Biochemist: The starting design is an antibody Fv, with these chains: VH: EVKLVESGGGLVKPGGSLKLSCAASGFTSIVLGESWIRQTPEKRLEWVATIDGFDDETYYPDSVKGRFTISKDNARNTLYLQMSSLRSGDTALYYCTRKLLTENLTVVWGQGTTVTVSS VL: DVLMTQTPLSLPVSLGDQASISCRSSQSLLDSEGDSDFEWYLQKPGQSPKLLIYKVSNRASGVPDRFSGSGSGTDFTLKISRVEAEDLGVYYCFQYSHSPPTFGSGTKLEIK

Its target is the replication/maintenance protein RepL from Burkholderiales: YGRMVRVLMELSDPAGEERIVRQRLTQQDIAERVGSSREMVNRVLKELSTGGYVSVRDGRHVIHRKLPAAW

In silico complex, binder last:
């Protein structure tokens, strides 16, 4: 999870009160970058979306709230 | 109903070793991370170790780094803390915790297991 | 390490009083998004700590609305509008904006 947060923060830019991921990344693209399975990435992204942390706009991930930490 | 139960505490001499376990039950939410936090006899709370819920990356403060190892067994739903080179300063009530990805974020604590390091 | 300084260390009250507990961090907990990874915990006698407030001001599930948190940066406050017997115990502030995560020394809320 921490690796996924780092990747999303590194690949995103601030846009007002949000951060927008510059590239249109698939779940597989994210999985390869963090060294995880696509299925695990999908599960995490669904829960983050349910919690209002992340959404997808025009194929790009948008970060709405500070992503939670493991601790 | 979610529950964490620590075990494996006891009395050990300085320089000794001990392995703590934390059995988990009833969890359905995504676990972001699992931690050990200890409470000293002076009632101070100290973070001891965390393991990431996904990539299994481990984190330690300098006070225990190299002496303590956090690990988990997902098949048994159990968290471990292997402690070695124990010192009197490691005497504490050791809690395990889970941080859950819920809408409001949830942290679950066990009841703790006591480790006493004394000659 | 970020030092979390709580004041007072002991807070004697009568039931029904308002209580105010302060926590100050040695470094700013404010991130670039305006958030702080700051929590309050309550440890009642004989129990494990329980989350009371997360992200400075949000009440955890089941926490009565007489608890409120506020603050920013380095200065944080927990207020209890009317103290009840079940509120007695030790309150800890906690930060995880900086590694390692650290707790305050605790504030004991007790009867006069």
């Amino acid at each position: 999870y921490g690796r996924m947060v780092r990747v999303l923060m590194e690949l995103s830019d601030p846009a007002g009160e949000e951060r927008i991921v510059r590239q249109r990344l698939t779940q597989q693209d994210i999985a390869e970058r963090v060294g995880s399975s696509r299925e695990m990435v999908n599960r995490v992204l669904k829960e983050l979306s349910t919690g209002g942390y992340v959404s997808v706009r025009d194929g790009r991930h948008v970060i709405h709230r500070k992503l939670p930490a493991a601790w | 109903e979610v529950k964490l139960v620590e075990s494996g505490g006891g009395l050990v001499k300085p320089g000794g070793s001990l392995k703590l376990s934390c059995a988990a039950s009833g969890f359905t939410s995504i676990v972001l991370g699992e931690s050990w936090i200890r409470q000293t006899p002076e009632k101070r709370l100290e973070w001891v170790a965390t393991i990431d819920g996904f990539d299994d990356e481990t984190y330690y403060p300098d006070s225990v780094k190299g002496r303590f190892t956090i690990s988990k067994d997902n098949a048994r739903n159990t968290l471990y803390l292997q402690m070695s080179s124990l010192r009197s300063g490691d005497t504490a009530l050791y809690y395990c915790t889970r941080k859950l990805l819920t809408e409001n974020l949830t942290v679950v604590w066990g009841q703790g297991t006591t480790v006493t390091v004394s000659s | 390490d970020v030092l979390m300084t709580q004041t007072p260390l002991s807070l004697p009250v009568s039931l029904g009083d308002q209580a105010s507990i302060s926590c100050r961090s040695s470094q700013s907990l404010l991130d670039s998004e305006g958030d702080s990874d700051f929590e309050w915990y309550l440890q009642k006698p004989g129990q494990s700590p329980k989350l009371l407030i997360y992200k400075v001001s949000n009440r955890a599930s089941g926490v009565p609305d007489r608890f409120s948190g506020s603050g920013s940066g380095t200065d944080f406050t927990l207020k209890i509008s009317r103290v009840e017997a079940e509120d007695l115990g030790v309150y800890y502030c906690f930060q995880y904006s900086h590694s390692p995560p650290t707790f305050g020394s605790g504030t004991k809320l007790e009867i006069k």

How does the Fv sit on it?

Structural biologist: It has no reliable placement. Every structure and outcome we discuss is a computed prediction, not an assay result. Numbering runs sequentially along each chain; binder residues are marked VH or VL, and the rest are the target's.

Biochemist: What comes of VH p.Leu32Phe + VH p.Lys99Phe?

Structural biologist: The pair is computed to be unfavorable. With aromatic rings added to CDR-H1 and CDR-H3, the placement remains uncertain, so contacts cannot explain why. The start remains the incumbent, our best design so far.

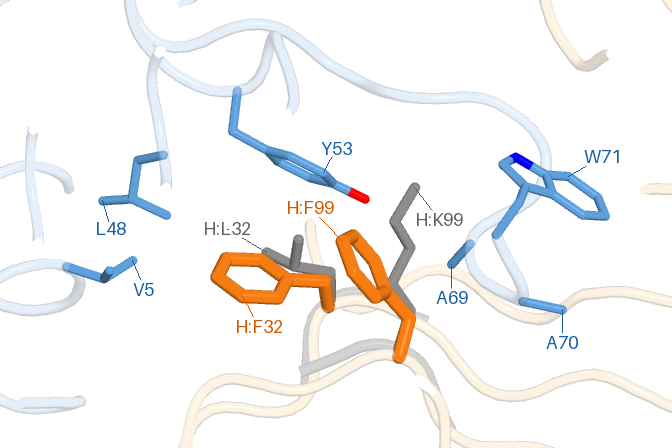
VH p.Leu32Phe + VH p.Lys99Phe near target Ala70 and Trp71, with the old binder laid onto the new pose (old side chains gray, new orange, target blue). Here and below, any dashes link polar atoms that lie close in one sampled model; only those that persist from model to model count as bonds in the text.

Biochemist: And VH p.Ile30Tyr + VL p.Tyr96Asp?

Structural biologist: This too is computed to be unfavorable. CDR-H1 gains a ring and CDR-L3 trades one for an acid, but there is still no trustworthy pose to interpret.

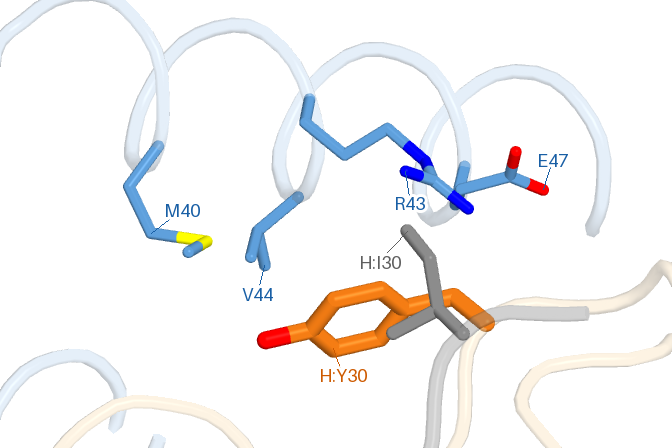
VH p.Ile30Tyr with target Met40, Arg43, Val44 and Glu47.

Biochemist: What about VH p.Leu32Ile + VL p.Lys55Gln?

Structural biologist: That design is computed to be favorable and becomes the incumbent. A defined pose emerges: VH Ile32 nestles against Tyr1, Pro68 and Ala70, where the target's two ends meet, while VL Gln55 in CDR-L2 rests against Lys66. Removing a positive charge beside that lysine plausibly helps, though the substitutions share the credit.

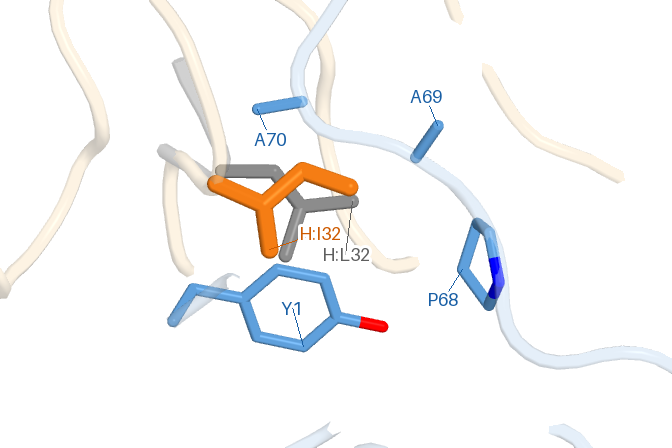
VH p.Leu32Ile with target Tyr1, Pro68, Ala69 and Ala70.

Biochemist: How does VH p.Thr102Val + VL p.Asp37Trp compare?

Structural biologist: It is computed to be unfavorable. VH position 102 only grazes Tyr53 either way. In CDR-L1, tryptophan still touches Lys66 but cannot replace the aspartate's salt bridge. That may be the cost, along with a lost bridge from VH Glu57 to Arg3.

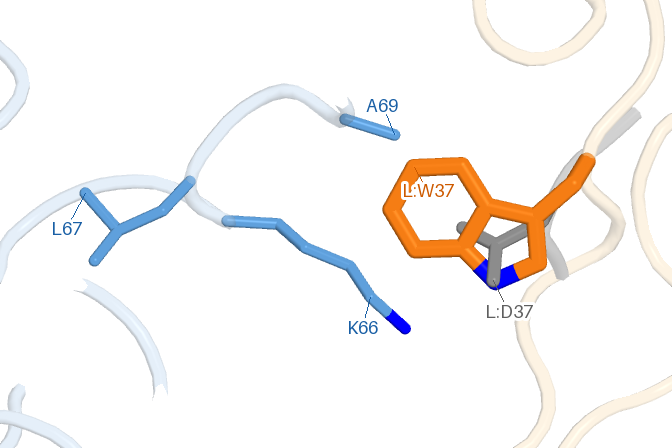
VL p.Asp37Trp with target Lys66, Leu67 and Ala69.

Biochemist: And VL p.Glu33Arg + VL p.Tyr54Phe?

Structural biologist: The change is computed to be roughly neutral, so the incumbent stays. VL position 33 exchanges a salt bridge with Arg19 for a hydrogen bond to the Glu17 backbone. The framework tyrosine loses its hydroxyl and its bond to Arg65. Those original contacts appear dispensable or compensated.

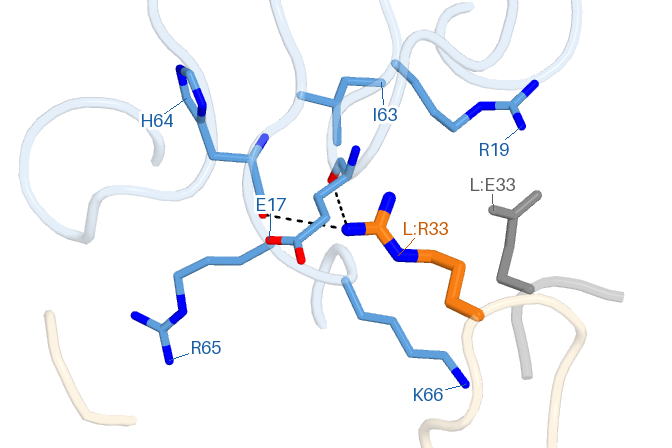
VL p.Glu33Arg with target Glu17, Arg19 and Arg65.

Biochemist: What does VH p.Thr50Glu + VL p.Asp35Phe do?

Structural biologist: Its effect is computed to be unfavorable. The CDR-H2 glutamate keeps threonine's contact with Trp71, bonds to its backbone and reaches Ala70, but VH Asp52 lets go of Tyr1. VL Phe35 still lies against Lys66, without the complementary charge. The gains around Trp71 apparently fail to cover the losses.

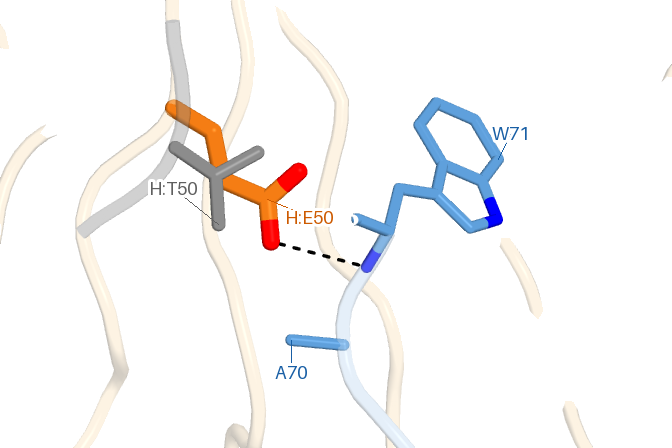
VH p.Thr50Glu with target Ala70 and Trp71.

Biochemist: How about VL p.Gln55Lys + VL p.Pro101Leu?

Structural biologist: Against the incumbent, it is computed to be unfavorable. The restored lysine hardly reaches Lys66, possibly through repulsion. In CDR-L3, leucine meets Trp71 as proline does, yet VH Trp47 loses Trp71 and VH Glu57 loses its Arg3 bridge.

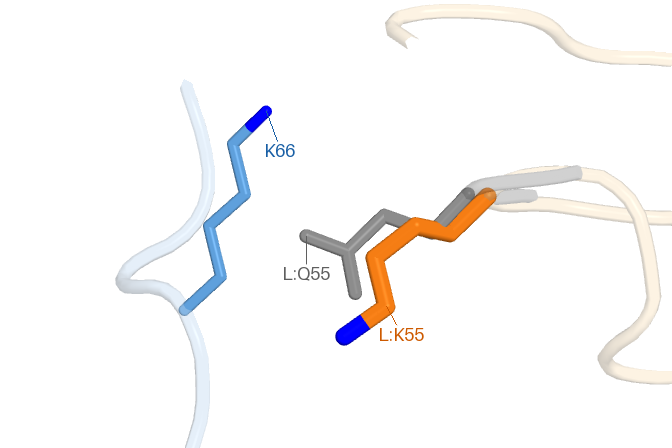
VL p.Gln55Lys with target Lys66.

Biochemist: And VH p.Gly33Asp + VH p.Glu57Thr?

Structural biologist: That combination is computed to be unfavorable. Where the CDR-H1 glycine merely brushes Ala70, aspartate presses against it and bonds to the Trp71 backbone. However, the short, neutral threonine in CDR-H2 gives up salt bridges with Arg3 and Arg6, probably the greater loss.

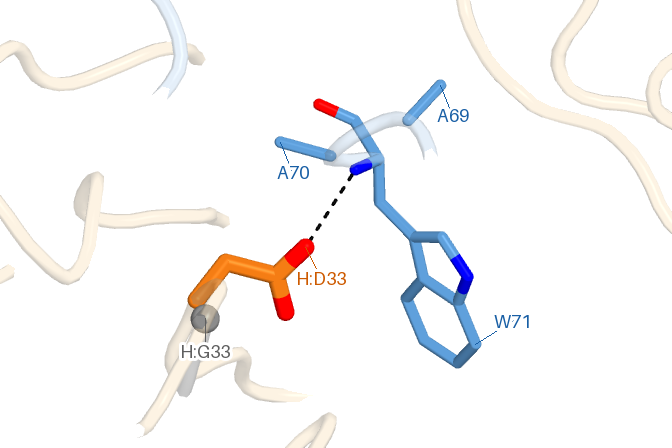
VH p.Gly33Asp with target Ala69, Ala70 and Trp71.

Biochemist: What happens with VH p.Ile32Leu + VH p.Glu57Lys?

Structural biologist: The design is computed to be unfavorable. Leucine, branching farther from the backbone, retains Tyr1 and Pro68 but misses Ala70. Lysine cannot pair with Arg3 and Arg6 as glutamate does, and VH Asp55 loses backbone bonds to Tyr1 and Arg3. This suggests that the basic patch prefers an acid.

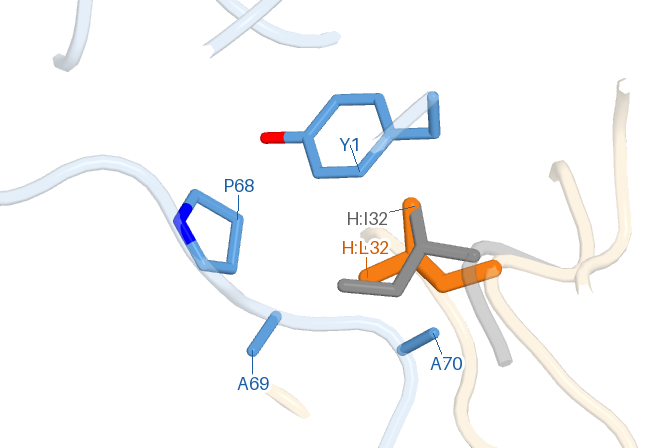
VH p.Ile32Leu with target Tyr1, Pro68 and Ala70.

Biochemist: And VH p.Ile32Tyr + VL p.Asp35Glu?

Structural biologist: Together they are computed to be unfavorable. The incumbent has isoleucine among Tyr1, Pro68 and Ala70, and aspartate against Lys66; with both enlarged, no dependable pose remains. Tyrosine may be too bulky, but that is conjecture.

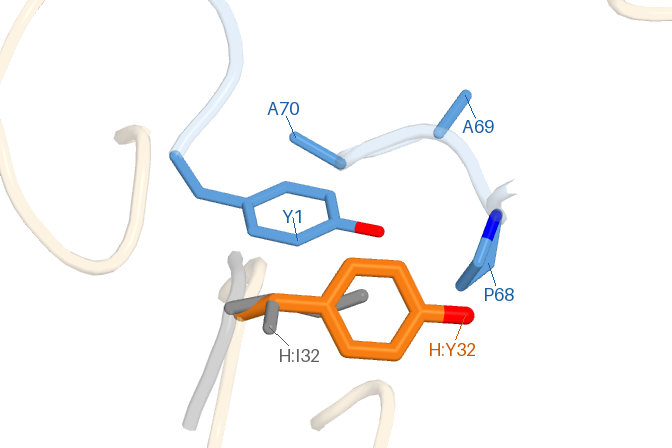
VH p.Ile32Tyr with target Tyr1, Pro68 and Ala70.

Biochemist: Where does VH p.Asp52Ile + VH p.Lys99Val lead?

Structural biologist: To a design computed to be unfavorable. VH Asp52 hydrogen-bonds to the backbone of Tyr1 and Gly2, and VH Lys99 to that of Ala69 and Trp71. Hydrocarbon side chains cannot do this: isoleucine makes only glancing contact, valine just leans on Trp71, and the pose shifts. The polar originals seem to anchor the target's ends.

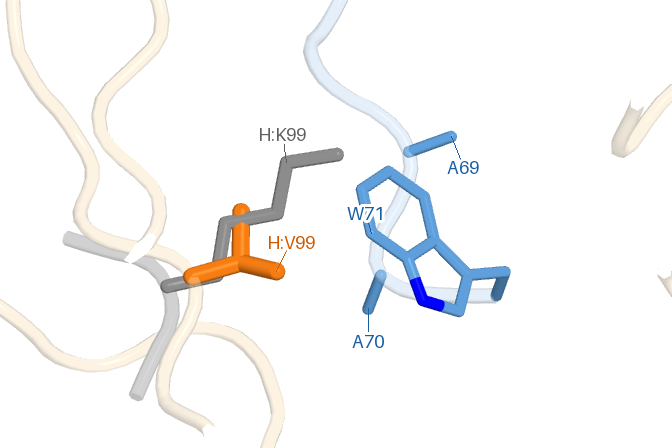
VH p.Lys99Val with target Ala69, Ala70 and Trp71.

Biochemist: What about VL p.Glu33Trp + VL p.Pro101Ser?

Structural biologist: It is computed to be unfavorable. Tryptophan replaces the Arg19 salt bridge with broad contact across Met9, Arg19, Ile63, Arg65 and Lys66. Serine largely surrenders proline's contact with Trp71, and VH Lys99 loses its bond there. The added surface may not repay a looser hold on Trp71.

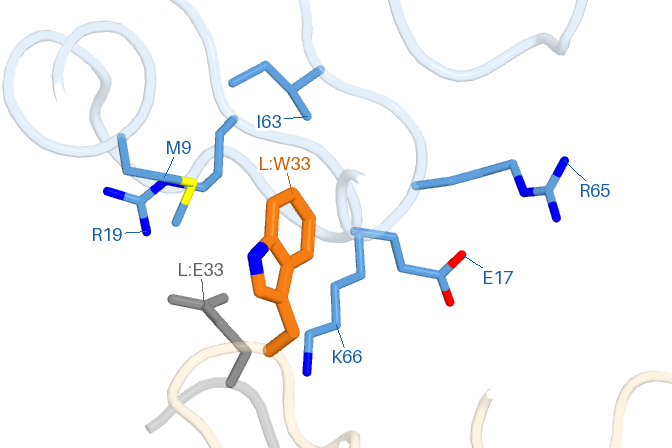
VL p.Glu33Trp with target Met9, Arg19, Ile63, Arg65 and Lys66.

Biochemist: And VH p.Asp55Gln + VH p.Leu101Trp?

Structural biologist: This is computed to be strongly unfavorable. In the incumbent, VH Asp55 bonds to the backbone from Tyr1 to Arg3, and VH Leu101 fits against Glu47, Leu48 and Pro68. Afterwards the Fv cannot be placed reliably. Lost charge, crowding by tryptophan, or both could be responsible.

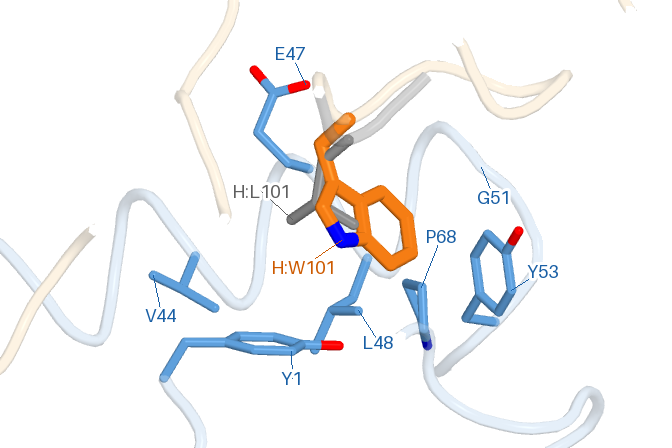
VH p.Leu101Trp with target Val44, Glu47, Leu48 and Pro68.

Biochemist: How does VH p.Phe54Ile + VL p.Asp31Glu fare?

Structural biologist: It is computed to be favorable and takes over as incumbent. The CDR-H2 isoleucine keeps hydrophobic contact with Tyr1 and Met40 while releasing Val44. The longer CDR-L1 acid preserves the Lys66 salt bridge, and VL Asp35 switches from packing to a backbone hydrogen bond with Lys66. These modest changes do not clearly explain the gain.

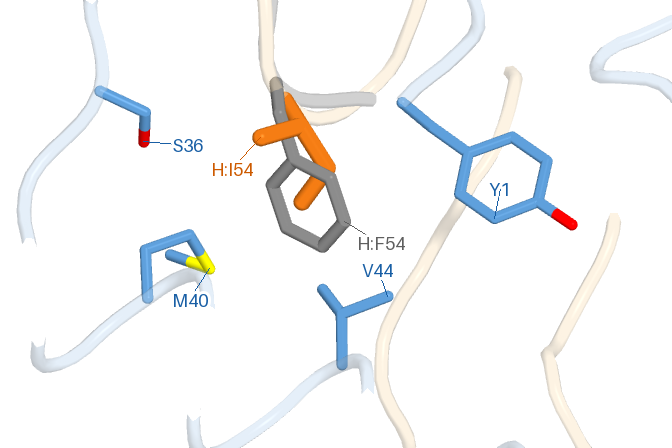
VH p.Phe54Ile with target Tyr1, Ser36, Met40 and Val44.

Biochemist: And VH p.Glu103Gly + VL p.Glu33Asp?

Structural biologist: This pair is also computed to be favorable, and both substitutions are carried forward. The CDR-H3 glutamate's contact with Gly51 and backbone bond with Arg65 give way to glycine skimming Glu47, Thr50, Gly51 and Tyr53, while VH Leu101 reaches Val44. The shorter VL Asp33 leaves Arg19 for Lys66, against which VL Glu31 and VL Asp37 now also pack. Both loops may be settling more snugly.

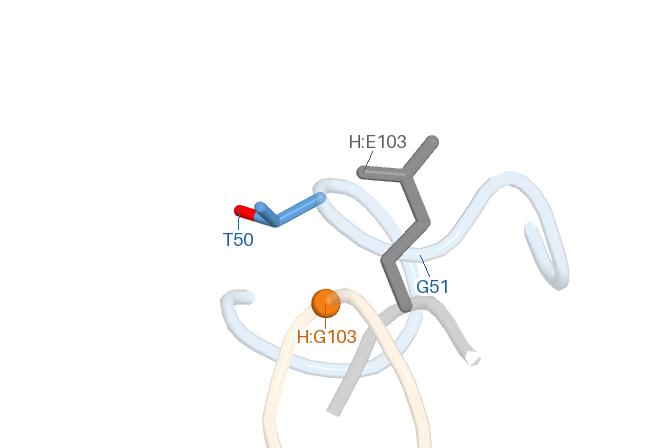
VH p.Glu103Gly with target Thr50 and Gly51.

Biochemist: What comes of VH p.Thr58Ile + VL p.Pro101Leu?

Structural biologist: The result is computed to be unfavorable. Neither residue at VH position 58 engages the target consistently. Leucine maintains contact with Trp71, but VL Glu31 loses its Lys66 salt bridge. Proline's rigidity may support the neighboring loops, though its effect is not isolated.

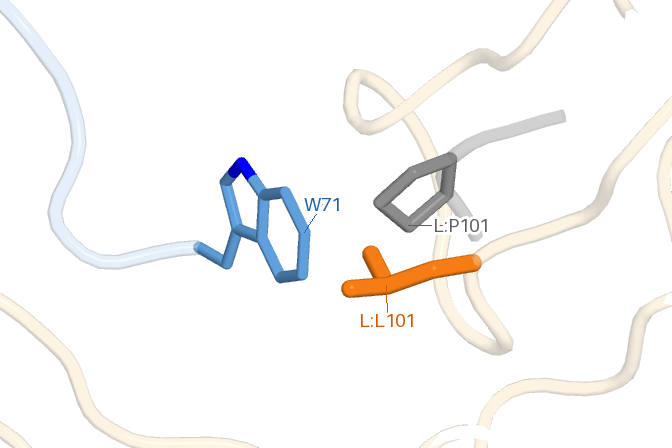
VL p.Pro101Leu with target Trp71.

Biochemist: And VL p.Gln55Lys + VL p.Pro101Leu on this incumbent?

Structural biologist: Here again it is computed to be unfavorable. Glutamine's hydrogen bonds to Arg65 and the Lys66 backbone are replaced by a positive charge near Lys66, while leucine still meets Trp71. Repulsion is a likely contributor.

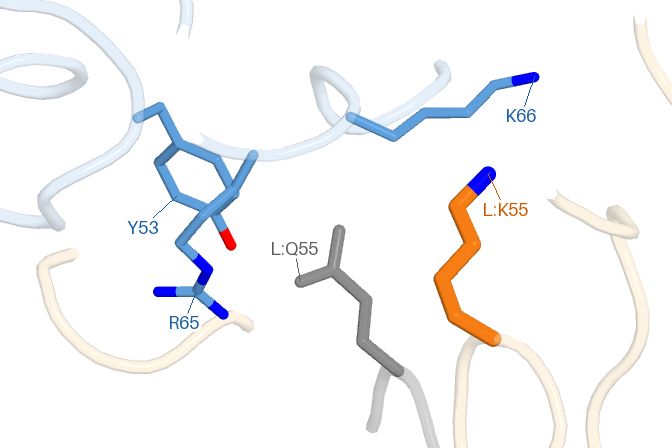
VL p.Gln55Lys with target Tyr53, Arg65 and Lys66.

Biochemist: Which design is best overall?

Structural biologist: The one combining VH p.Leu32Ile + VH p.Phe54Ile + VH p.Glu103Gly + VL p.Asp31Glu + VL p.Glu33Asp + VL p.Lys55Gln. It is computed to be far more favorable than the start, with moderate confidence in its interface. Its chains are: VH: EVKLVESGGGLVKPGGSLKLSCAASGFTSIVIGESWIRQTPEKRLEWVATIDGIDDETYYPDSVKGRFTISKDNARNTLYLQMSSLRSGDTALYYCTRKLLTGNLTVVWGQGTTVTVSS VL: DVLMTQTPLSLPVSLGDQASISCRSSQSLLESDGDSDFEWYLQKPGQSPKLLIYQVSNRASGVPDRFSGSGSGTDFTLKISRVEAEDLGVYYCFQYSHSPPTFGSGTKLEIK

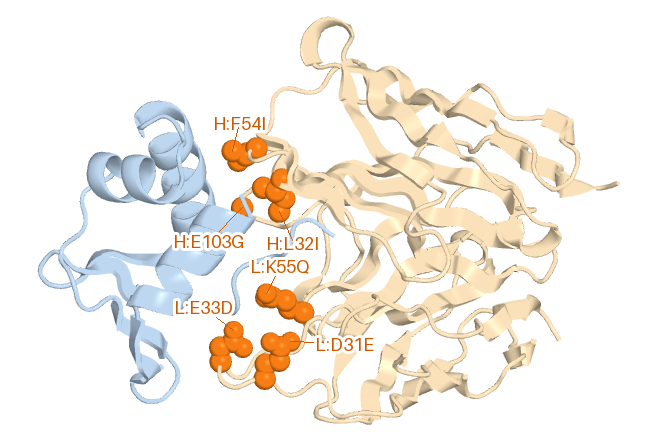
The final complex, with the target pale blue, the binder pale orange and side chains differing from the start as orange spheres.

Biochemist: So what does this target want from a binder?

Structural biologist: The predictions favor a polar grip on both ends of its chain: VH Asp52 and VH Asp55 on the backbone near Tyr1, VH Glu57 opposite Arg3, and VH Lys99 on the backbone of Ala69 and Trp71. Around Lys66, they favor acids at VL positions 31, 33, 35 and 37, with neutral, hydrogen-bonding VL Gln55 alongside.

For packing, they favor medium aliphatic side chains: VH Ile32 and VH Ile54 around Tyr1, and VH Ile30 and VH Leu101 on the helix bearing Val44. VL Tyr96 and VL Pro101 help enclose Trp71, and glycine suits VH position 103.

Because the substitutions come in pairs, individual preferences remain inferences. Still, the predictions argue against lysine facing the basic patches, large aromatics at VH positions 32 and 101, replacing VL Pro101, and sacrificing the polar anchors for extra contact surface.